# Nanobody design review: a probable Fe(2+)-trafficking protein

A phenylalanine set among prolines in a loop is the landmark of this site on the probable Fe(2+)-trafficking protein of Stutzerimonas stutzeri. The site also includes helical surfaces and a second loop bearing adjacent methionines. The binder is a 123-residue nanobody (VHH). No experimental data stand behind the structures or binding outcomes here; all are predictions.

Target sequence: MTRTVNCRKYNQELPGLERPPFPGQKGEDIYNNISRQAWDDWQKHQTMLINERRLNMMNAEDRKFLQGEMDKFFSGEDYAKAEGYVPPSE

Starting nanobody: EVQLVESGGGLVQPGGSLRLSCAASGFIDSIILMGWFRQAPGQEREFVALIALYNSNTDYSDSARGRFTISRDNAKNTVYLQMNSLKPEDTGVYFCAALHLLNLDIRAENFYWGQGTQVTVSS

Numbering is sequential along each chain and follows no antibody scheme. Every substitution is in the binder, and each mutant is built from the running best and compared with it.

## 1. Gly26His + Ile32Pro + Leu101His

In CDR1, Gly26 grazes target Arg19, and Ile32 rests against target Met57 and Arg63. In CDR3, Leu101 sits among target Phe22, Leu66, Gln67 and Met70. With these substitutions introduced, predicted affinity falls sharply, and the starting design stays.

The mutant cannot be placed reliably on the target. Proline may distort CDR1, and histidine may be too polar for the leucine's surroundings.

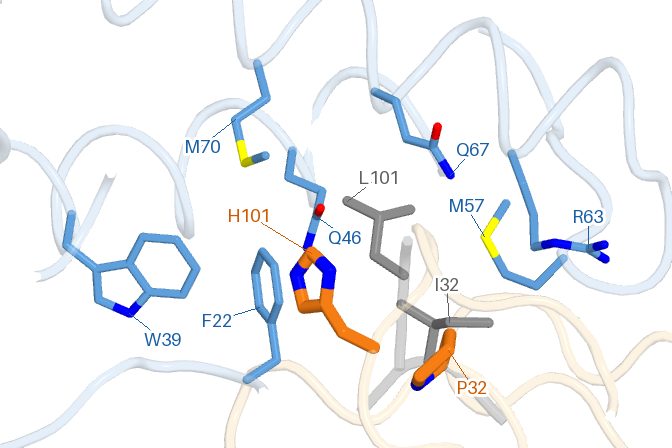
Leu101His and Ile32Pro are shown with old side chains gray, new ones orange and target residues, including Phe22, Met57 and Arg63, blue. In every panel, a dashed line is a polar contact in that particular model; only those that persist from model to model count as bonds in the text.

## 2. Ala52Gly + Asn57Gln + His100Asp

Ala52 and Asn57 of CDR2 skim the target's methionine loop, while His100 of CDR3 meets target Phe22 and Pro23. As far as predicted binding goes, the combination is beneficial and becomes the running best.

The longer Gln57 settles against target Asn56, Gly52 stays peripheral, and Asp100 keeps only target Phe22. Glutamine's reach may help, but its share cannot be separated from the others.

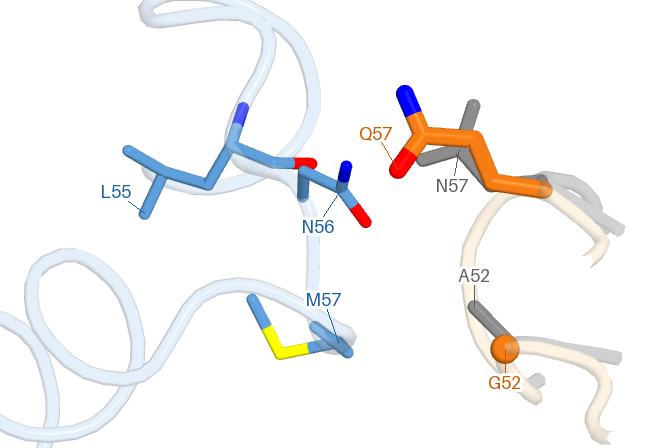
Asn57Gln and Ala52Gly appear beside target Leu55, Asn56 and Met57.

## 3. Ser30Gly + Tyr54Pro

Ser30 of CDR1 hydrogen-bonds to the backbone of target Pro21 and touches Phe22 and Trp39. Tyr54 of CDR2 hydrogen-bonds to target Gln43 and Gln46 and lies against Thr47 and Ile50. As a result of the pair, predicted affinity increases, and both are carried forward.

Gly30 bonds backbone to backbone with target Pro21, and Pro54 retains target Ile50. Binder Phe27 exchanges target Pro21 and Trp39 for Pro20, Phe22 and Pro23. A closer fit along this loop may outweigh the lost hydrogen bonds.

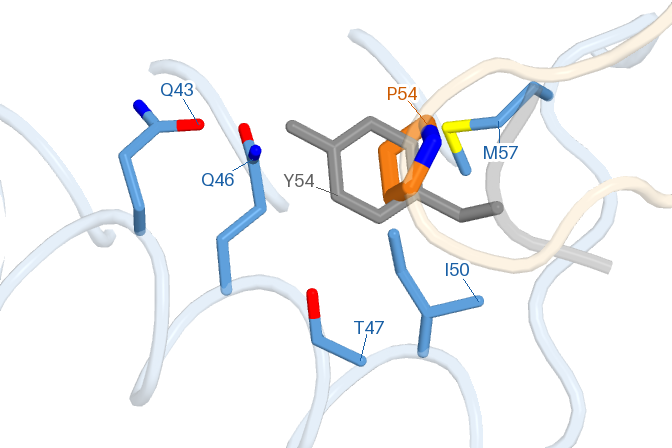
Tyr54Pro is shown with target Gln43, Gln46, Thr47 and Ile50.

## 4. Ile32Val + Thr58Ala

Ile32 spans target Met57 and Arg63, while Thr58 of CDR2 brushes target Met58. The modelled affinity conferred by this pair trails that of the running best, so neither is kept.

Val32 holds target Met57 but loses Arg63, and Ala58 remains marginal. Binder Phe27 also leaves target Phe22 and Pro23. Valine may be too short, although it is not tested alone.

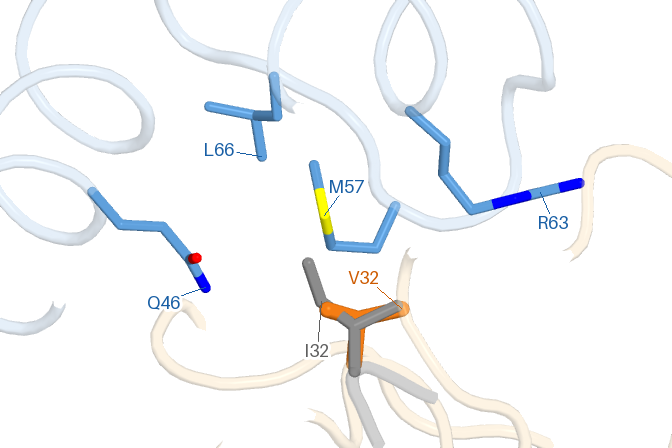
Ile32Val appears among target Gln46, Met57, Arg63 and Leu66.

## 5. Asn103Ser

Asn103 of CDR3 hydrogen-bonds through its backbone to target Arg63. With serine introduced, computed affinity holds about steady, and the running best keeps asparagine.

The bond survives, though binder Leu104 loses target Lys64. A contact made by the main chain plausibly tolerates another small polar side chain.

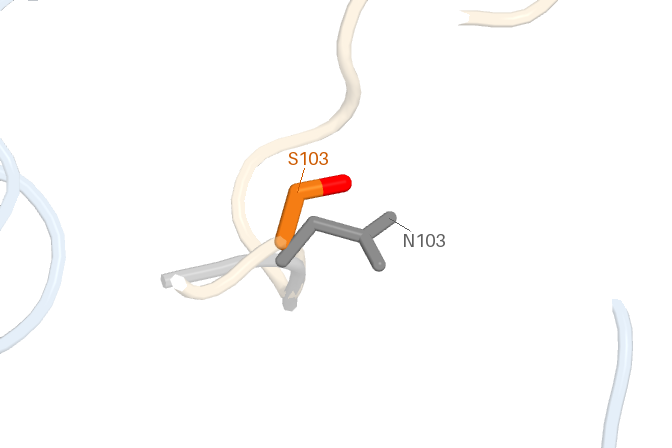
Asn103Ser is shown with no target residue close enough to draw.

## 6. Leu101Asn + Leu102His + Leu104Val

In CDR3, Leu101 nestles among target Phe22, Arg63, Leu66, Gln67 and Met70. Leu102 meets target Phe22, Lys26 and Gln67, and Leu104 meets target Arg63 and Lys64. For predicted binding, replacing all three is strongly detrimental, and the leucines stay.

The pose shifts. Asn101 hydrogen-bonds to target Gln46, His102 lies against target Phe22 and Pro23, and Val104 touches target Arg63, Lys64 and Gln67. The new polar bond probably cannot repay the lost hydrophobic burial.

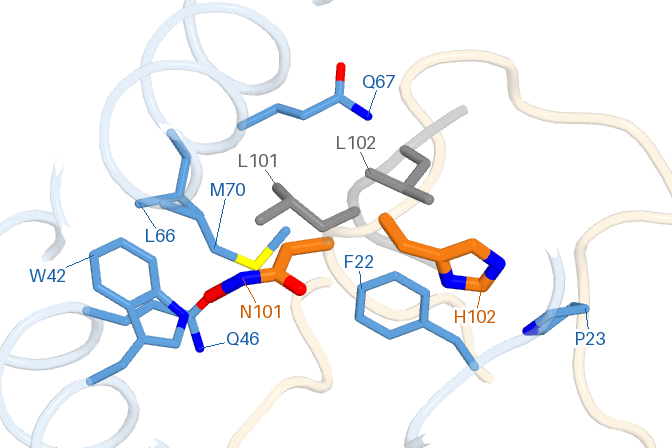
Leu101Asn and Leu102His appear with target Phe22, Pro23, Gln46 and Gln67.

## 7. Asp29Glu

In the running best, Asp29 of CDR1 leans against target Pro21 and Trp39. As a result of Asp29Glu, expected affinity increases, and this mutant becomes the running best.

Glu29 keeps those contacts and adds a salt bridge to target Arg36 and a hydrogen bond to Trp39, both of which aspartate makes in the starting design. The extra methylene likely brings these partners back within reach, outweighing the nearby negative charge of target Asp40.

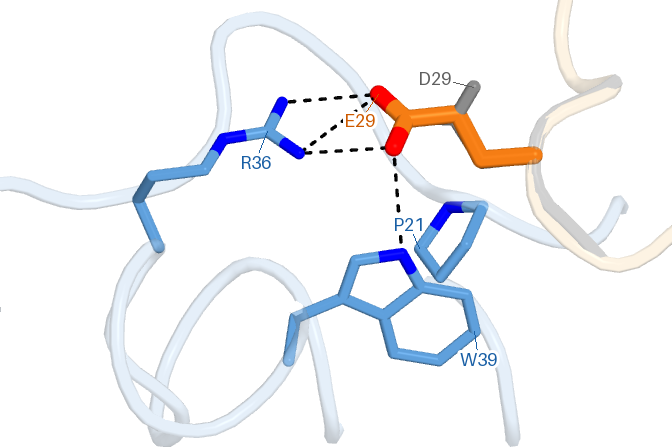
Asp29Glu is shown with target Pro21, Arg36 and Trp39.

## 8. Leu50Phe + Pro54Asn + Leu101Thr

Leu50 of CDR2 touches target Met58, Pro54 touches target Ile50, and Leu101 occupies the patch around target Leu66 and Met70. The predicted affinity conferred by this trio falls far short of the running best, which stands.

Phe50 keeps its partner, but Asn54 finds no stable contact. Thr101 has only target Phe22 and a backbone bond to Gln67. Lost nonpolar contact at these two positions is a likely cause.

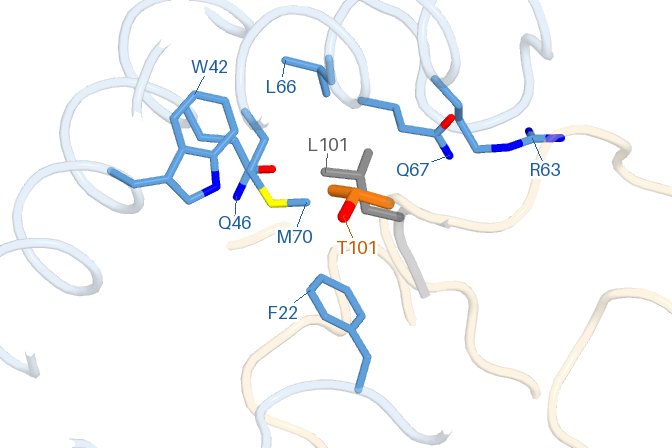
Leu101Thr appears with target Phe22, Leu66, Gln67 and Met70.

## 9. Ile32Gln + Leu99Trp + Leu102Trp

Ile32 contacts target Met57 and Arg63, Leu99 of CDR3 shares that arginine, and Leu102 meets target Phe22, Lys26 and Gln67. With these substitutions introduced, modelled affinity drops steeply, and none is retained.

Gln32 turns to bond with target Gln46, Trp99 keeps target Arg63, and Trp102 adds target Met70 and Asp71. Meanwhile, binder Leu33 loses target Met58, and binder Leu101 loses target Phe22. The added bulk or polarity may unsettle neighbouring contacts.

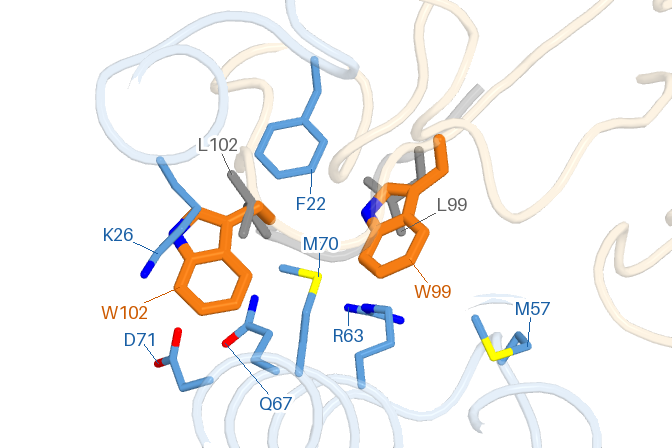
Leu102Trp and Leu99Trp are shown with target Phe22, Arg63, Met70 and Asp71.

## 10. Asn55Tyr

Asn55 of CDR2 now hydrogen-bonds to target Asn51. As far as computed binding goes, tyrosine is highly detrimental, so asparagine stays.

Tyr55 still bonds to target Asn51 and adds contact with Ile50, while binder Leu102 loses its packing against target Gln67. These contacts do not explain so large a drop.

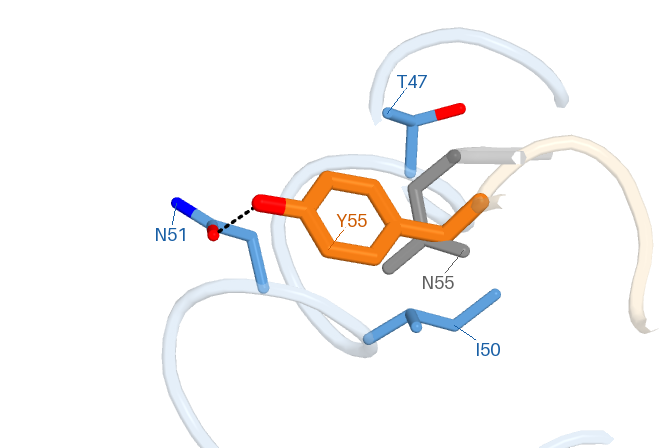
Asn55Tyr appears beside target Thr47, Ile50 and Asn51.

## 11. Pro54Tyr + Gln57Asn

Pro54 rests on target Ile50, and Gln57 now only skims target Leu55, Asn56 and Met57. As a result of restoring both starting residues, predicted affinity decreases greatly, and the running best is unchanged.

Tyr54 regains its bonds to target Gln43 and Gln46, Asn57 stays peripheral, and binder Asn55 loses its bond to target Asn51. Proline and glutamine may give CDR2 a better shape, though their effects are not separated here.

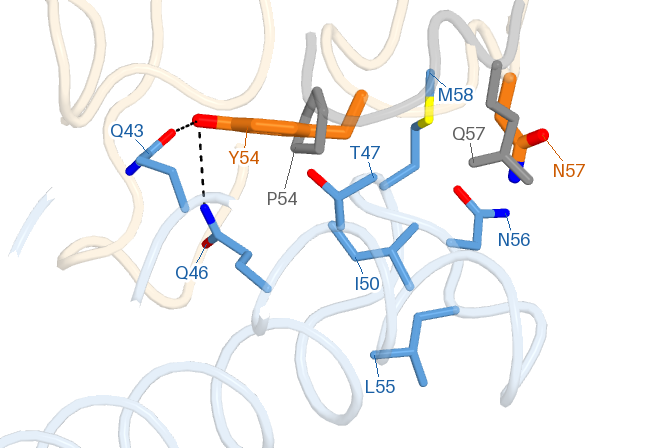
Pro54Tyr and Gln57Asn are shown with target Gln43, Gln46, Ile50 and Asn56.

## 12. Asp59Met + Leu102Val + Asn103Tyr

Asp59 of CDR2 grazes target Met58, Leu102 meets target Phe22, Lys26 and Gln67, and the Asn103 backbone bonds to target Arg63. The expected affinity of this mutant trails the running best by a wide margin, and it is set aside.

Met59 settles against target Met58, and the backbone bonds of Val102 and Tyr103 persist. Valine no longer packs against target Gln67, which may contribute, as may tyrosine's bulk.

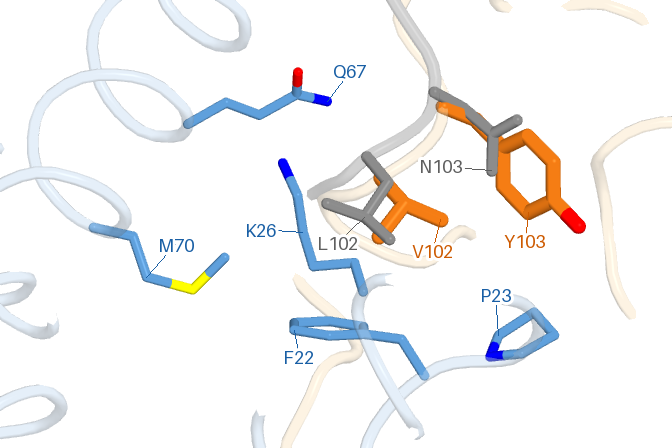
Leu102Val and Asn103Tyr appear with target Phe22, Lys26 and Gln67.

## 13. Asn55Val + Leu101Asp + Ile106Glu

Asn55 bonds to target Asn51, Leu101 lies between target Phe22 and the Leu66 helix, and Ile106 of CDR3 has no lasting contact. With all three substitutions introduced, computed affinity falls, and none is kept.

Val55 touches target Thr47 and Ile50, and Glu106 finds no partner. Asp101 bonds to target Gln46 and, through its backbone, Gln67, but packs only against Met70. Putting a charge on this largely nonpolar patch is probably costly.

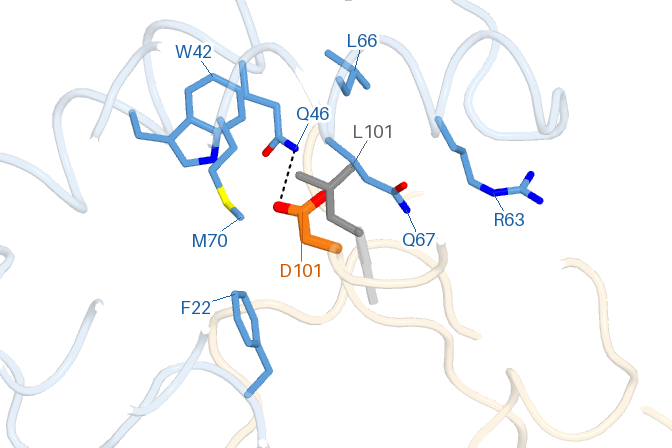
Leu101Asp is shown with target Phe22, Gln46, Gln67 and Met70.

## 14. Glu29Lys + Asn55Glu + Leu101Asn

Glu29 pairs with target Arg36 and Trp39, Asn55 with target Asn51, and Leu101 with the target's nonpolar patch. In terms of predicted binding, the combination is severely detrimental and is dropped.

No dependable pose emerges. Lysine would plausibly repel target Arg36, but Leu101Asn also features in mutant 6, so the charge reversal cannot take sole blame.

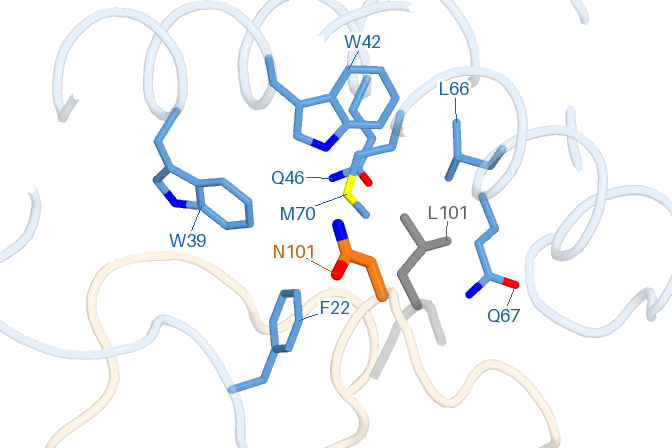
Leu101Asn appears with target Phe22, Gln46, Leu66 and Met70.

## 15. Asn55Asp + Leu99Phe + Asp100Pro

Asn55 bonds to target Asn51, Leu99 lies along target Arg63, and Asp100 touches target Phe22. As a result of these substitutions, modelled affinity decreases sharply, leaving the running best in place.

Asp55 switches to the backbone of target Met57, and Phe99 scarcely reaches target Arg63. Pro100 keeps its contact, but binder Phe27 loses target Phe22 and Pro23. A looser hold on the proline-rich loop may be part of the cost.

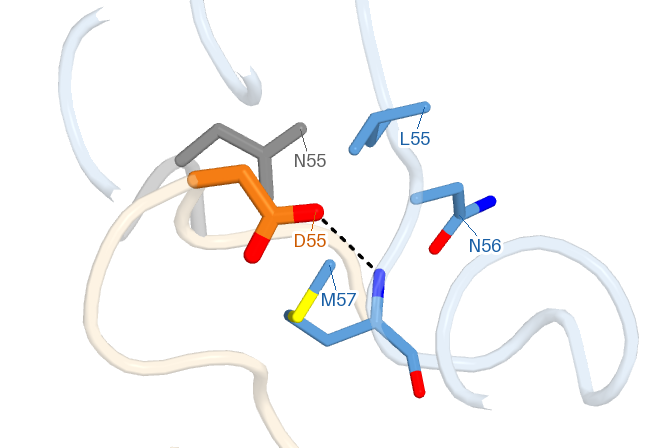
Asn55Asp is shown near target Leu55, Asn56 and Met57, with the old binder laid onto the new pose.

## 16. Asp59Ala + Asn103Tyr + Leu104Tyr

Asp59 brushes target Met58, the Asn103 backbone bonds to target Arg63, and Leu104 rests against target Lys64 and Gln67. The predicted affinity conferred by this set lies far below that of the running best, which remains.

The mutant's placement is too uncertain to assign contacts. Adjacent tyrosines may crowd the target helix. Asn103Tyr is shared with mutant 12, but neither mutant isolates it.

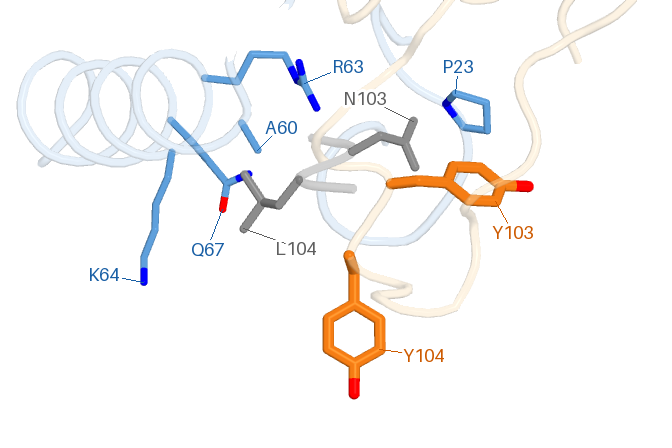
Leu104Tyr and Asn103Tyr appear near target Arg63, Lys64 and Gln67, with the mutant laid onto the earlier design's pose.

## 17. Gln57Ile

Gln57 lightly touches target Leu55, Asn56 and Met57. With isoleucine introduced, expected affinity falls steeply, and glutamine stays.

Ile57 only grazes target Leu55 and Met58. Binder framework residue Val2 loses target Pro23, while CDR3 gains backbone bonds. The contacts offer no clear reason for the size of the loss.

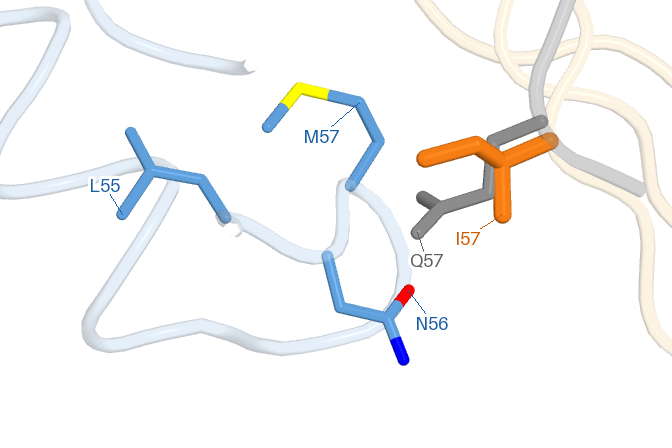
Gln57Ile is shown beside target Leu55, Asn56 and Met57.

## 18. Gly30Tyr + Gln57Asn + Asp105Gly

Gly30 bonds to the backbone of target Pro21, Gln57 skims the target's methionine loop, and Asp105 of CDR3 grazes target Arg63. As far as modelled binding goes, the set is strongly detrimental and is not adopted.

The prediction yields no trustworthy pose. Tyrosine may be too large for a position that accommodates serine or glycine, though the other substitutions could contribute.

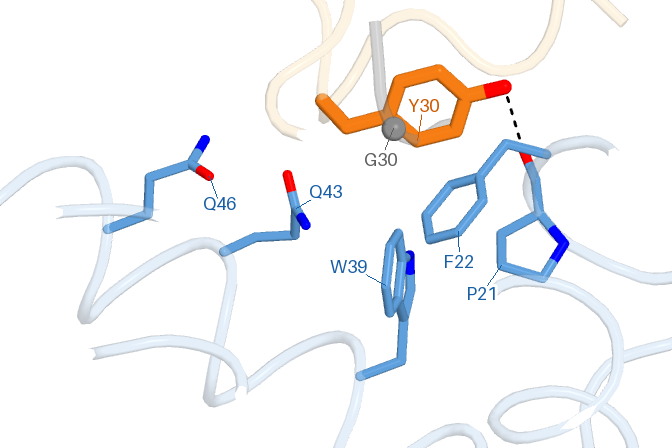
Gly30Tyr appears with target Pro21, Phe22 and Trp39.

## What this target wants from a binder

The best design overall is mutant 7, carrying Asp29Glu + Ser30Gly + Ala52Gly + Tyr54Pro + Asn57Gln + His100Asp. Its predicted binding is far better than that of the start, and its interface is modelled with confidence.

Final nanobody: EVQLVESGGGLVQPGGSLRLSCAASGFIEGIILMGWFRQAPGQEREFVALIGLPNSQTDYSDSARGRFTISRDNAKNTVYLQMNSLKPEDTGVYFCAALDLLNLDIRAENFYWGQGTQVTVSS

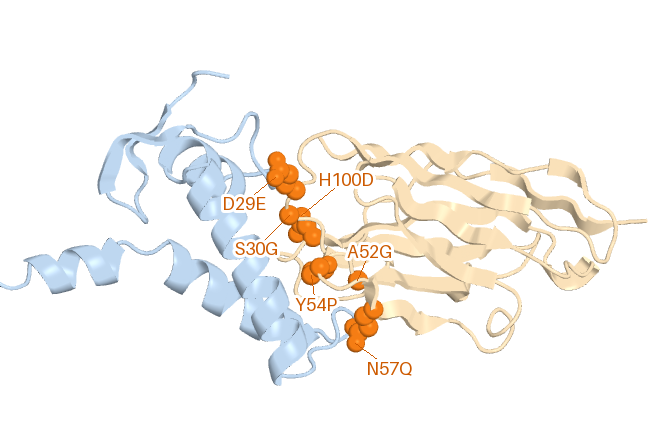
The final complex shows the target in pale blue and the binder in pale orange, with side chains that differ from the start as orange spheres.

The predictions favor medium-sized aliphatic side chains in CDR3. Binder Leu101 and Leu102 bridge target Phe22 and the helix bearing Gln67, flanked by binder Leu99 and Leu104. Backbone bonds from binder positions 102 and 103 reach target Gln67 and Arg63, respectively, and position 103 accepts asparagine or serine. Binder Ile32, Leu33 and Leu50 cover the target's paired methionines.

In CDR1, the predictions favor glutamate at 29 facing target Arg36 and Trp39, the only gain traced to a single substitution. They also favor a small residue at 30, with binder Phe27 lying along the target's proline-rich loop. In CDR2, they favor proline at 54 against target Ile50, asparagine at 55 bonded to target Asn51, and glutamine at 57 despite its light contact.

The clearest substitutions to avoid are Asn55Tyr and Gln57Ile, each predicted to be very costly alone. Evidence from combinations also argues against polar or charged residues at 101, aromatic replacements in CDR3, replacing Ile32 and reversing the charge at 29. Extra contacts are no guarantee: every mutant that gains a hydrogen bond to target Gln46 is predicted to bind more weakly than its running best.